User: The target is a Toprim domain-containing protein from candidate division MSBL1: MLSSEALEEIEKILDEIRQISKEGTPIIVEGEKDEKSLRELDIKGPIYHISGNQKSTLNFLESLRGYEKVVVLTDFDQEGDKLARFSSKHLPKLGVDAELDLRKKLKKYVRKGVKDIEGLSKFFKREKLENSKDNSRVNQNP

The starting binder is this antibody Fv: VH: QVQLVQSGAEVKKPGASVKVSCKAFGYTSTGKYMHWVRQAPGQGLEWVGWISLIKPKFNYAQKFQGRVTMTRDTSISTAYMELSRLRSDDTAVYYCARPSSYSNALAIWGQGTMVTVSS VL: DIQMTQSPSSVSASVGDRVTIACRASESYIPTTNWYQQRPGKAPQLLIYATAVLHSGVPSRFSGSGSGTDFTLTINSLQPEDFATYYCQQYNNGSMTFGGGTKLEIK

Predicted starting complex, target first:
Amino acid sequence: MLSSEALEEIEKILDEIRQISKEGTPIIVEGEKDEKSLRELDIKGPIYHISGNQKSTLNFLESLRGYEKVVVLTDFDQEGDKLARFSSKHLPKLGVDAELDLRKKLKKYVRKGVKDIEGLSKFFKREKLENSKDNSRVNQNP
Amino acid sequence: QVQLVQSGAEVKKPGASVKVSCKAFGYTSTGKYMHWVRQAPGQGLEWVGWISLIKPKFNYAQKFQGRVTMTRDTSISTAYMELSRLRSDDTAVYYCARPSSYSNALAIWGQGTMVTVSS
Amino acid sequence: DIQMTQSPSSVSASVGDRVTIACRASESYIPTTNWYQQRPGKAPQLLIYATAVLHSGVPSRFSGSGSGTDFTLTINSLQPEDFATYYCQQYNNGSMTFGGGTKLEIK
């Protein structure tokens, strides 16, 4: 269970992602269910799927040529870490800045409770609900 | 608040070349690509290509490969498009345009430059 | 390259009407589209980007939607200043493609 302070920090990170996305910066995720999760968190800008119609991860990254910047939101497990590192190595070669710090900040707070972006929306909403219940059930009634 | 101001109208004969300029006024931290889009009289928009304003990179539409050259002079905030071996169907208004955000949507447009190719 | 098919090519409508303009991409590599308005004698102006996000200063009567290969622009309460030609556009792998345009005429 996340503290109220941790929930506030996650909300700030999500707000930053929402703003960057509203400005048109693409977010890249692994698949369609990850996009659904981010849409449930009110992220409205472009979201592209690494596992879409492309033959390989490198082919997908090459399709991003001409963008100035992308936000990388791969899963928070070891495989997602490898994919983020691969993206950070190759995107600059294509002239595309890879924004990875937001993923790193978010992972710091959520990795014990959720391993993927697909589950992020349900995890965060459940934690907010449980935090509200705990506040209303506190047995410290003076 | 970026504005794009283009060079004036040109009249050219078939076989000649034309070089259109596009000068940027104001500041933006994003949208470091200049696009060129043309529109023949009574017709739709046709993308010609883009040039990076910060890196030695460009991309031209297949139709214009070998006839178009895009350059820039960063010291005067100006991009150029040169089209060679002109023919009558190159008669069009040529626009420069660029993003104002991290999307590739063209938020900022020049006023257009009419290029007329006639004998 | 992606081809964009836009329909109708023209439409006549009255002030207050709801107008819908369709755009279809030949392929679905990056399923998003931008929309531009061009008034007579003027340069195009960005209306909508990322399929559904209104550009700064665009009235809320404009909306965009779509996914895959099919996209729409909707004007919910047509105003006299909306007399213009509308273009859809996609960007993919360093290249842009515009639809053929839809001329909106006010009755």

Where do they meet?

Reply: The site includes target Lys22 to Thr25, Pro46 to Tyr48, and Ser63 to Lys69, a mix of loop, strand and helix. Numbering is sequential along each chain, including the antibody's VH and VL. All structures and binding outcomes here are computed, with none measured experimentally.

User: Is binding diminished by VH Tyr102 to Ala together with VL Asn93 to Arg?

Reply: Yes, predicted binding is diminished, so the starting design remains the reference, meaning the best so far. VH Tyr102 rests against target Thr25, Glu68 and Lys69, while VL Asn93 hydrogen-bonds to target Ser63 and Arg65. The variant has no reliable pose. Losing the ring or placing arginine near target Arg65 could each hurt, but this step cannot separate them.

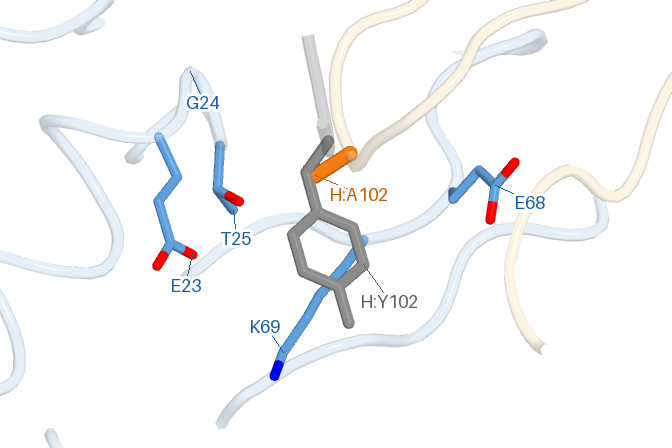
VH Tyr102 to Ala, with the old side chain gray, the new one orange, and target residues including Thr25, Glu68 and Lys69 blue. Each close-up shows one of several predicted models, with close polar atoms joined by dashes; a bond that most other predictions lack is treated as absent in the text.

User: True or false: VH Tyr33 to Phe would boost affinity.

Reply: True, predicted affinity rises sharply, and this becomes the reference. In CDR-H1, tyrosine lies against target Gly66 and Glu68; phenylalanine keeps both and adds Tyr67. VH Lys55 also reaches target Gly95, and VL Pro31 meets target Pro46 and Tyr48, though VL Ala50 leaves Pro46. Removing the hydroxyl, which is costly to bury without a partner, may let the ring settle more snugly.

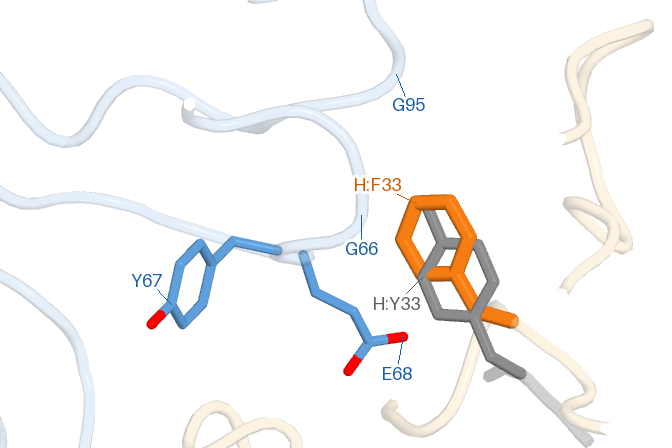
VH Tyr33 to Phe beside target Gly66, Tyr67, Glu68 and Gly95.

User: Does VL Tyr91 to Arg make the binder stickier?

Reply: No, it is predicted to be far less sticky. This CDR-L3 tyrosine covers target Gly66 and Tyr67 and hydrogen-bonds to the Arg65 backbone. Arginine adds a bond to the target Ser63 backbone but loses Gly66, and the new VH Lys55 and VL Pro31 contacts disappear. An extra hydrogen bond apparently cannot replace the ring's fit.

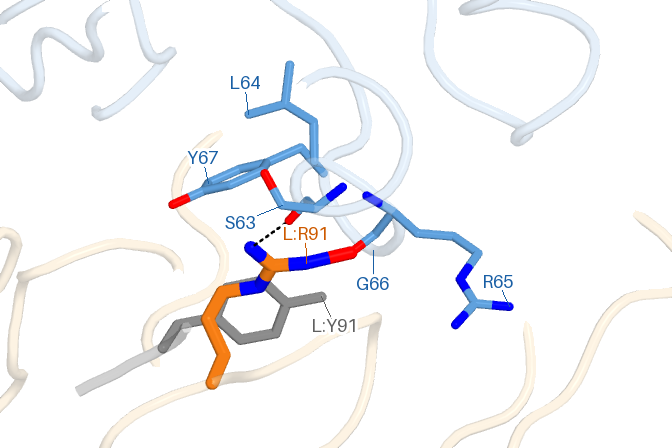
VL Tyr91 to Arg beside target Ser63 through Tyr67.

User: Do VH Gly31 to Ser and VL Tyr91 to Ser render the binder less effective?

Reply: Yes, it is expected to bind far less effectively. In the reference, the VH Gly31 backbone hydrogen-bonds to target Glu68, and VL Tyr91 covers target Gly66 and Tyr67. No dependable pose emerges for the variant. Lost aromatic packing is a plausible cause, though replacing glycine may contribute.

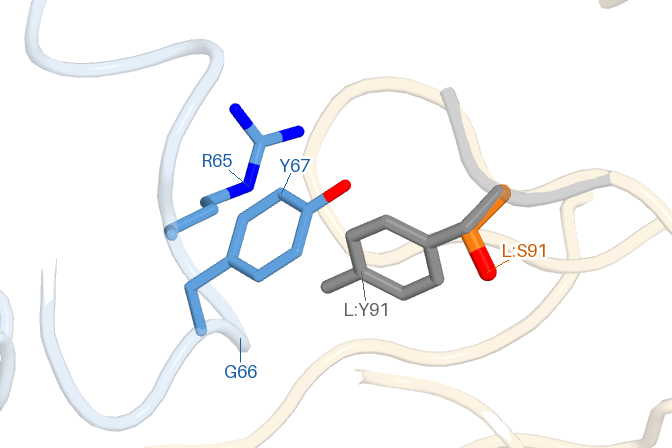
VL Tyr91 to Ser, laid onto the reference pose near target Arg65, Gly66 and Tyr67.

User: Should VH Phe33 to Glu go into the affinity-maturation round?

Reply: No; it is predicted to undermine binding severely. The variant cannot be placed with confidence. Glutamate removes the ring lying along target Gly66 to Glu68 and would bring a negative charge near Glu68, both probably unfavorable.

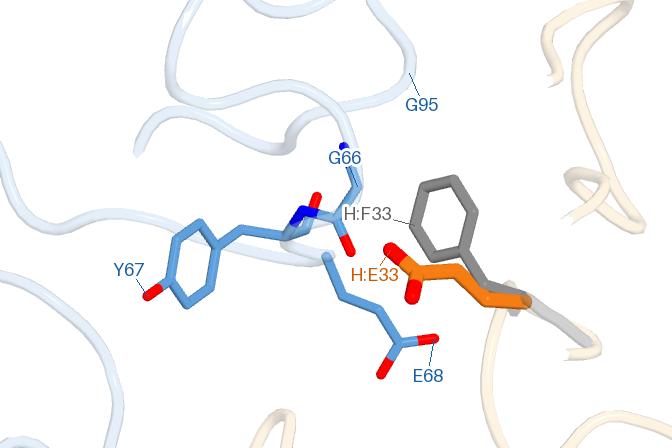
VH Phe33 to Glu, laid onto the reference pose near target Gly66, Tyr67 and Glu68.

User: Is binding diminished in the VH Phe33 to Leu variant?

Reply: Yes, modelled binding is diminished. Leucine keeps target Gly66 but loses Tyr67 and Glu68, and VL Pro31 and Thr32 come away from target Pro46. Hydrophobicity alone seems insufficient: a branched side chain does not span this loop as the flat ring does.

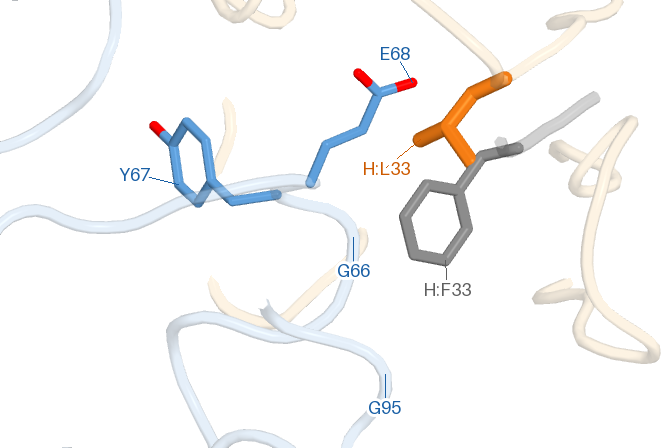
VH Phe33 to Leu beside target Gly66, Tyr67 and Glu68.

User: True or false: VH Ser103 to Asn would boost affinity.

Reply: False; computed affinity drops steeply. Both side chains touch target Gly24 from CDR-H3, and asparagine adds a hydrogen bond to the target Glu23 backbone. However, VH Phe33 loses target Tyr67, and VH Asn104 loses its bond to the target Gly66 backbone. The larger residue may gain its own contact by displacing its neighbors.

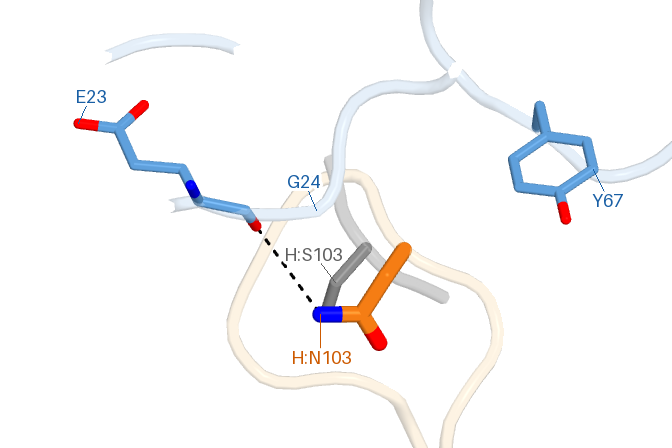
VH Ser103 to Asn beside target Glu23, Gly24 and Tyr67.

User: Does VH Phe33 to Trp make the binder stickier?

Reply: No, far less sticky, by prediction. Phenylalanine fits along target Gly66, Tyr67 and Glu68, whereas tryptophan yields no trustworthy pose. Its double ring may be too bulky, which would suggest that size matters here as well as aromaticity.

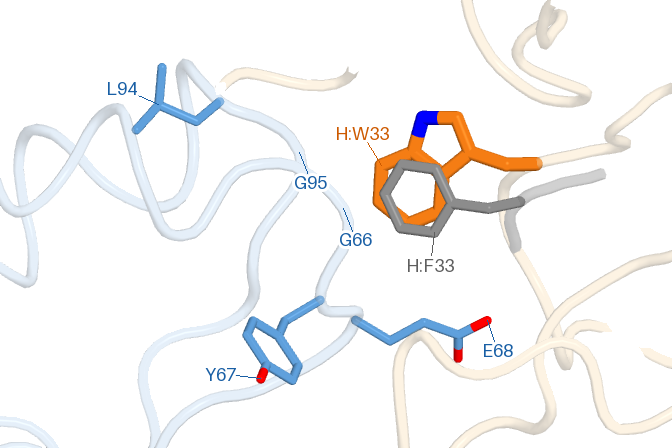
VH Phe33 to Trp beside target Gly66 through Glu68, Leu94 and Gly95.

User: Do VH Lys32 to Ser and VH Ser52 to His render the binder less effective?

Reply: No; predicted binding is about equal, and the reference stays. At VH 32, serine keeps the backbone hydrogen bond to target Glu68 and trades lysine's packing for another bond to it, while VH Gly31 loses its own. Neither residue at VH 52 steadily touches the target. The exchanges may simply balance.

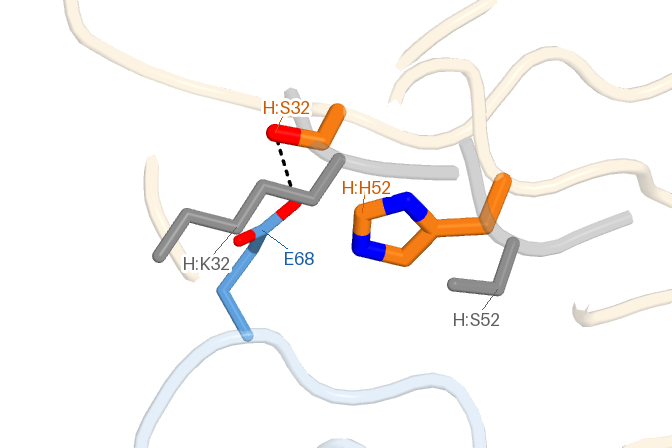
VH Lys32 to Ser and VH Ser52 to His, with target Glu68.

User: Should VL Thr32 to Leu go into the affinity-maturation round?

Reply: No; it is expected to weaken binding. In CDR-L1, leucine keeps threonine's contact with target Pro46 and adds Gly45. Yet VL Pro31 loses target Tyr48, VH Tyr102 loses target Thr25, and VH Ser101 loses its bond to target Glu23. Leucine's shape may nudge both chains out of position.

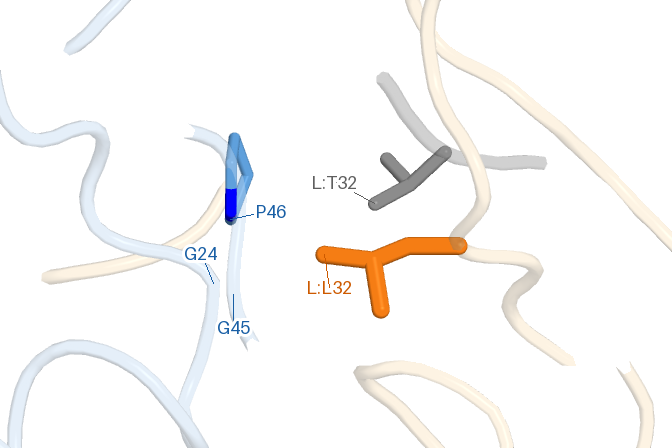
VL Thr32 to Leu beside target Gly24, Gly45 and Pro46.

User: Is binding diminished by VL Thr32 to His with VL Val53 to Tyr?

Reply: No; predicted binding is greatly enhanced, and both edits join VH Phe33 in the reference. Histidine retains the contact with target Pro46. In CDR-L2, valine only grazes target Lys22, whereas tyrosine lies against it, and VL Ala50 regains target Pro46. An aromatic ring suits lysine's long, positively charged side chain, but neither edit can be credited alone.

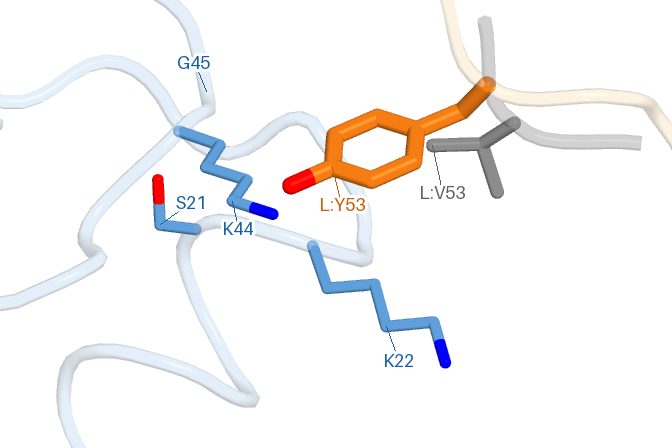
VL Val53 to Tyr beside target Ser21, Lys22, Lys44 and Gly45.

User: True or false: VL Gly94 to Gln would boost affinity.

Reply: False; predicted affinity falls sharply, and no convincing pose remains. This glycine only brushes target Ser63 and Arg65, so its contacts do not explain the loss. CDR-L3 may need glycine's backbone freedom or lack room for a side chain.

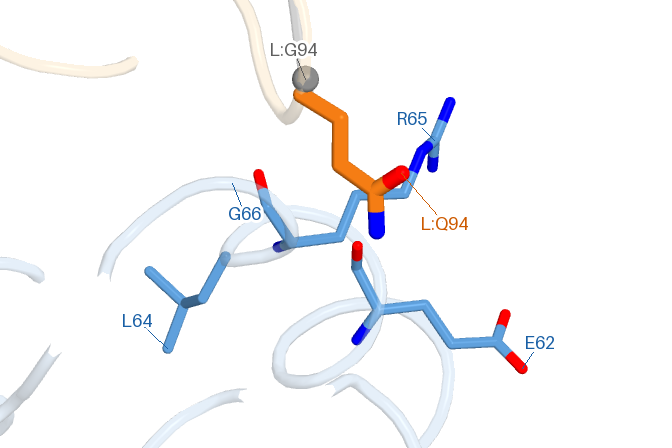
VL Gly94 to Gln, laid onto the reference pose near target Glu62, Leu64 and Arg65.

User: Does VL Pro31 to Lys make the binder stickier?

Reply: No, it is modelled as less sticky. Proline sits against target Pro46, Ile47 and Tyr48; lysine retains only Tyr48. VH Lys57 also loses its bond to the target Lys93 backbone, and a new salt bridge from VH Lys32 to target Asp97 does not compensate. A compact, rigid ring probably suits this largely nonpolar patch better.

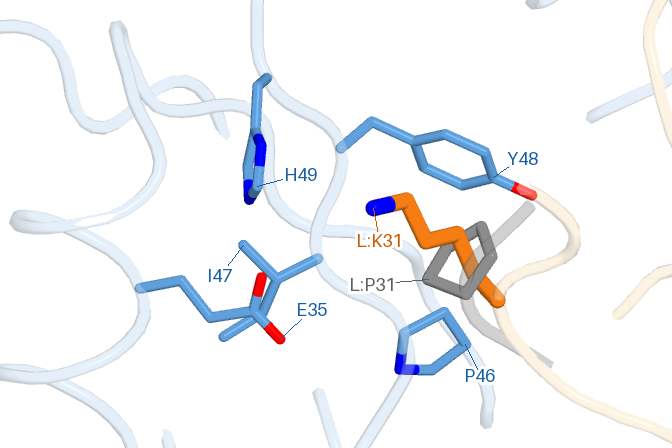
VL Pro31 to Lys beside target Pro46, Ile47 and Tyr48.

User: Do VH Gly31 to Ala and VH Asn59 to His render the binder less effective?

Reply: Yes, far less effective in the predictions. VH Gly31 bonds through its backbone to target Glu68, while VH Asn59 scarcely reaches target Arg65. Either replacement could crowd the interface, but with paired edits and an uncertain pose, the cause is unresolved.

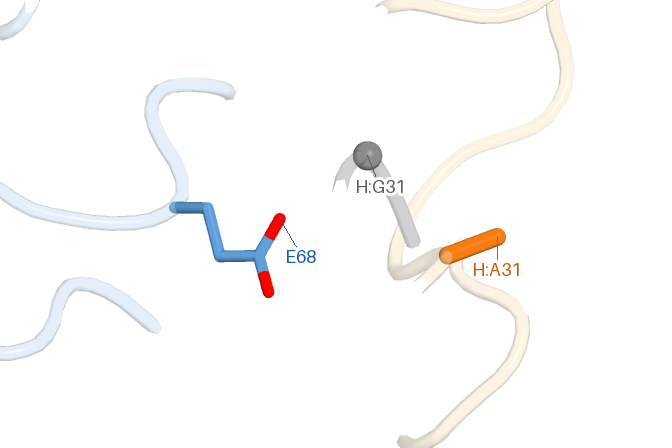
VH Gly31 to Ala, laid onto the reference pose near target Glu68.

User: Should VH Phe33 to Arg and VL Pro31 to Leu go into the affinity-maturation round?

Reply: No; together they are predicted to undermine binding badly. Arginine hydrogen-bonds to the backbones of target Gly66 and Gly95 but gives up Tyr67, while leucine has no stable hold on target Pro46 to Tyr48. The binder shifts, and VH Gly31 loses its bond to target Glu68. New polar contacts seem a poor exchange for close packing, though either edit could be responsible.

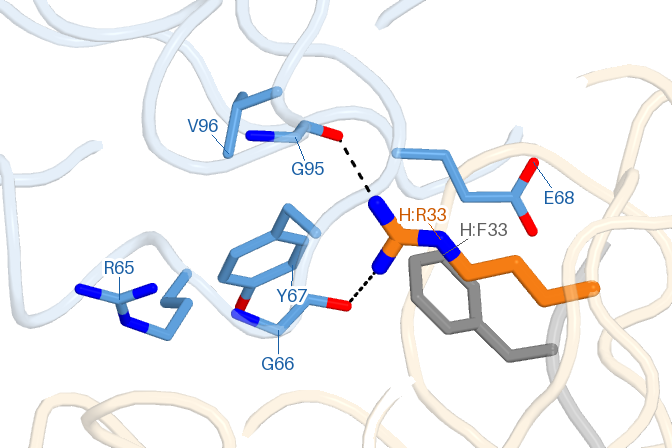
VH Phe33 to Arg beside target Arg65 through Glu68, Gly95 and Val96.

User: Is binding diminished by VL Tyr91 to Ser alone?

Reply: Yes, computed binding is greatly diminished. Serine makes no lasting contact, forfeiting tyrosine's packing against target Gly66 and Tyr67 and its bond to the Arg65 backbone. It is probably too short to reach. This edit could therefore account for the earlier loss alongside VH Gly31 to Ser.

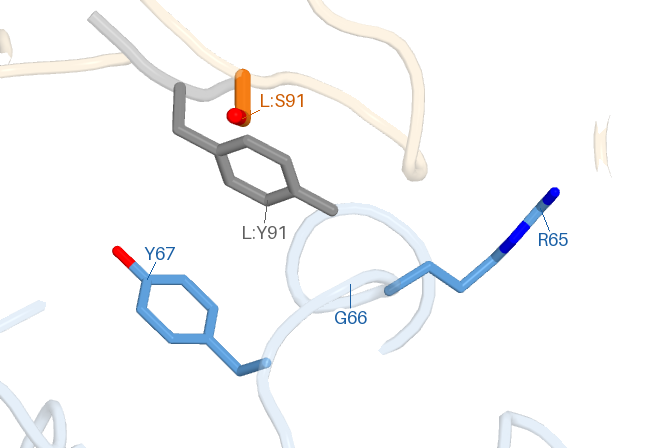
VL Tyr91 to Ser beside target Arg65, Gly66 and Tyr67.

User: True or false: VH Tyr102 to Trp with VL Gly94 to Gln would boost affinity.

Reply: False; expected affinity goes far down. Without a reliable pose, it is unclear whether tryptophan can keep tyrosine's contacts with target Thr25, Glu68 and Lys69. The VL edit alone already causes a large predicted loss, so this step says little about tryptophan.

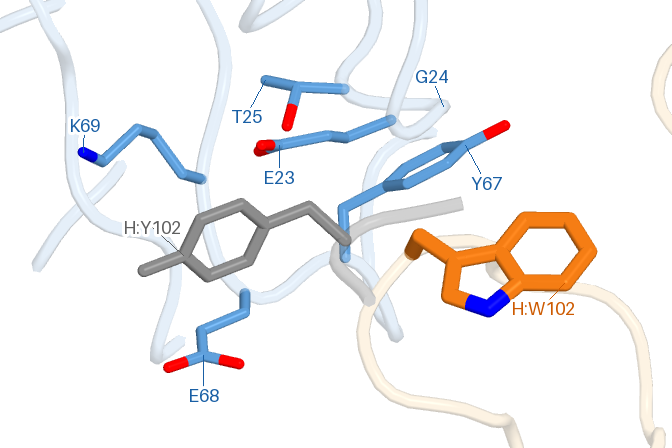
VH Tyr102 to Trp beside target Thr25, Glu68 and Lys69.

User: Which design is best overall?

Reply: The one carrying VH Tyr33 to Phe, VL Thr32 to His and VL Val53 to Tyr. It is predicted to bind far better than the start, with a confidently modelled interface.

Its sequence is: VH: QVQLVQSGAEVKKPGASVKVSCKAFGYTSTGKFMHWVRQAPGQGLEWVGWISLIKPKFNYAQKFQGRVTMTRDTSISTAYMELSRLRSDDTAVYYCARPSSYSNALAIWGQGTMVTVSS VL: DIQMTQSPSSVSASVGDRVTIACRASESYIPHTNWYQQRPGKAPQLLIYATAYLHSGVPSRFSGSGSGTDFTLTINSLQPEDFATYYCQQYNNGSMTFGGGTKLEIK

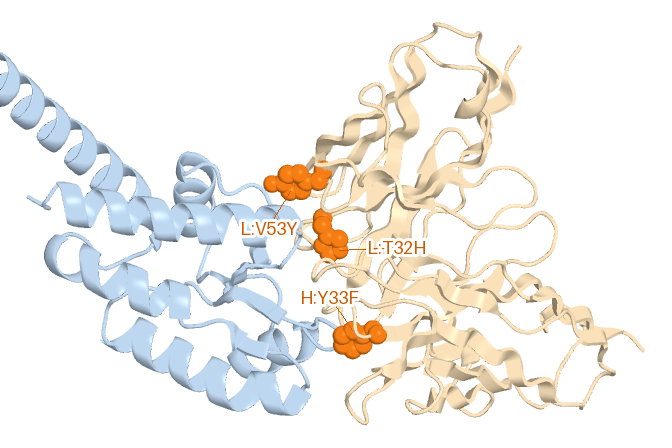
The final complex, with the target pale blue, the binder pale orange, and VH Phe33, VL His32 and VL Tyr53 as orange spheres.

User: What does this target want from a binder?

Reply: The predictions favor well-fitted aromatic rings against the target loop from Arg65 to Glu68: phenylalanine at VH 33, and tyrosine at VL 91, which also bonds to the loop's backbone. They favor compact proline at VL 31 against target Pro46 to Tyr48, and small residues at two other positions, VH Ser103 and VL Gly94. VL His32 and Tyr53, against target Pro46 and Lys22 respectively, are supported as a pair.

VH Gly31, VH Tyr102 and VL Asn93 also carry modelled contacts and seem worth keeping, although no edit isolates them. VH 32 and 52 tolerate the pair of changes tried.

The predictions argue against charged, smaller or bulkier residues at VH 33, against leucine at VL 32, and against giving up the rings at VL 31 and 91. Above all, they discourage gaining a hydrogen bond at the expense of the surrounding packing.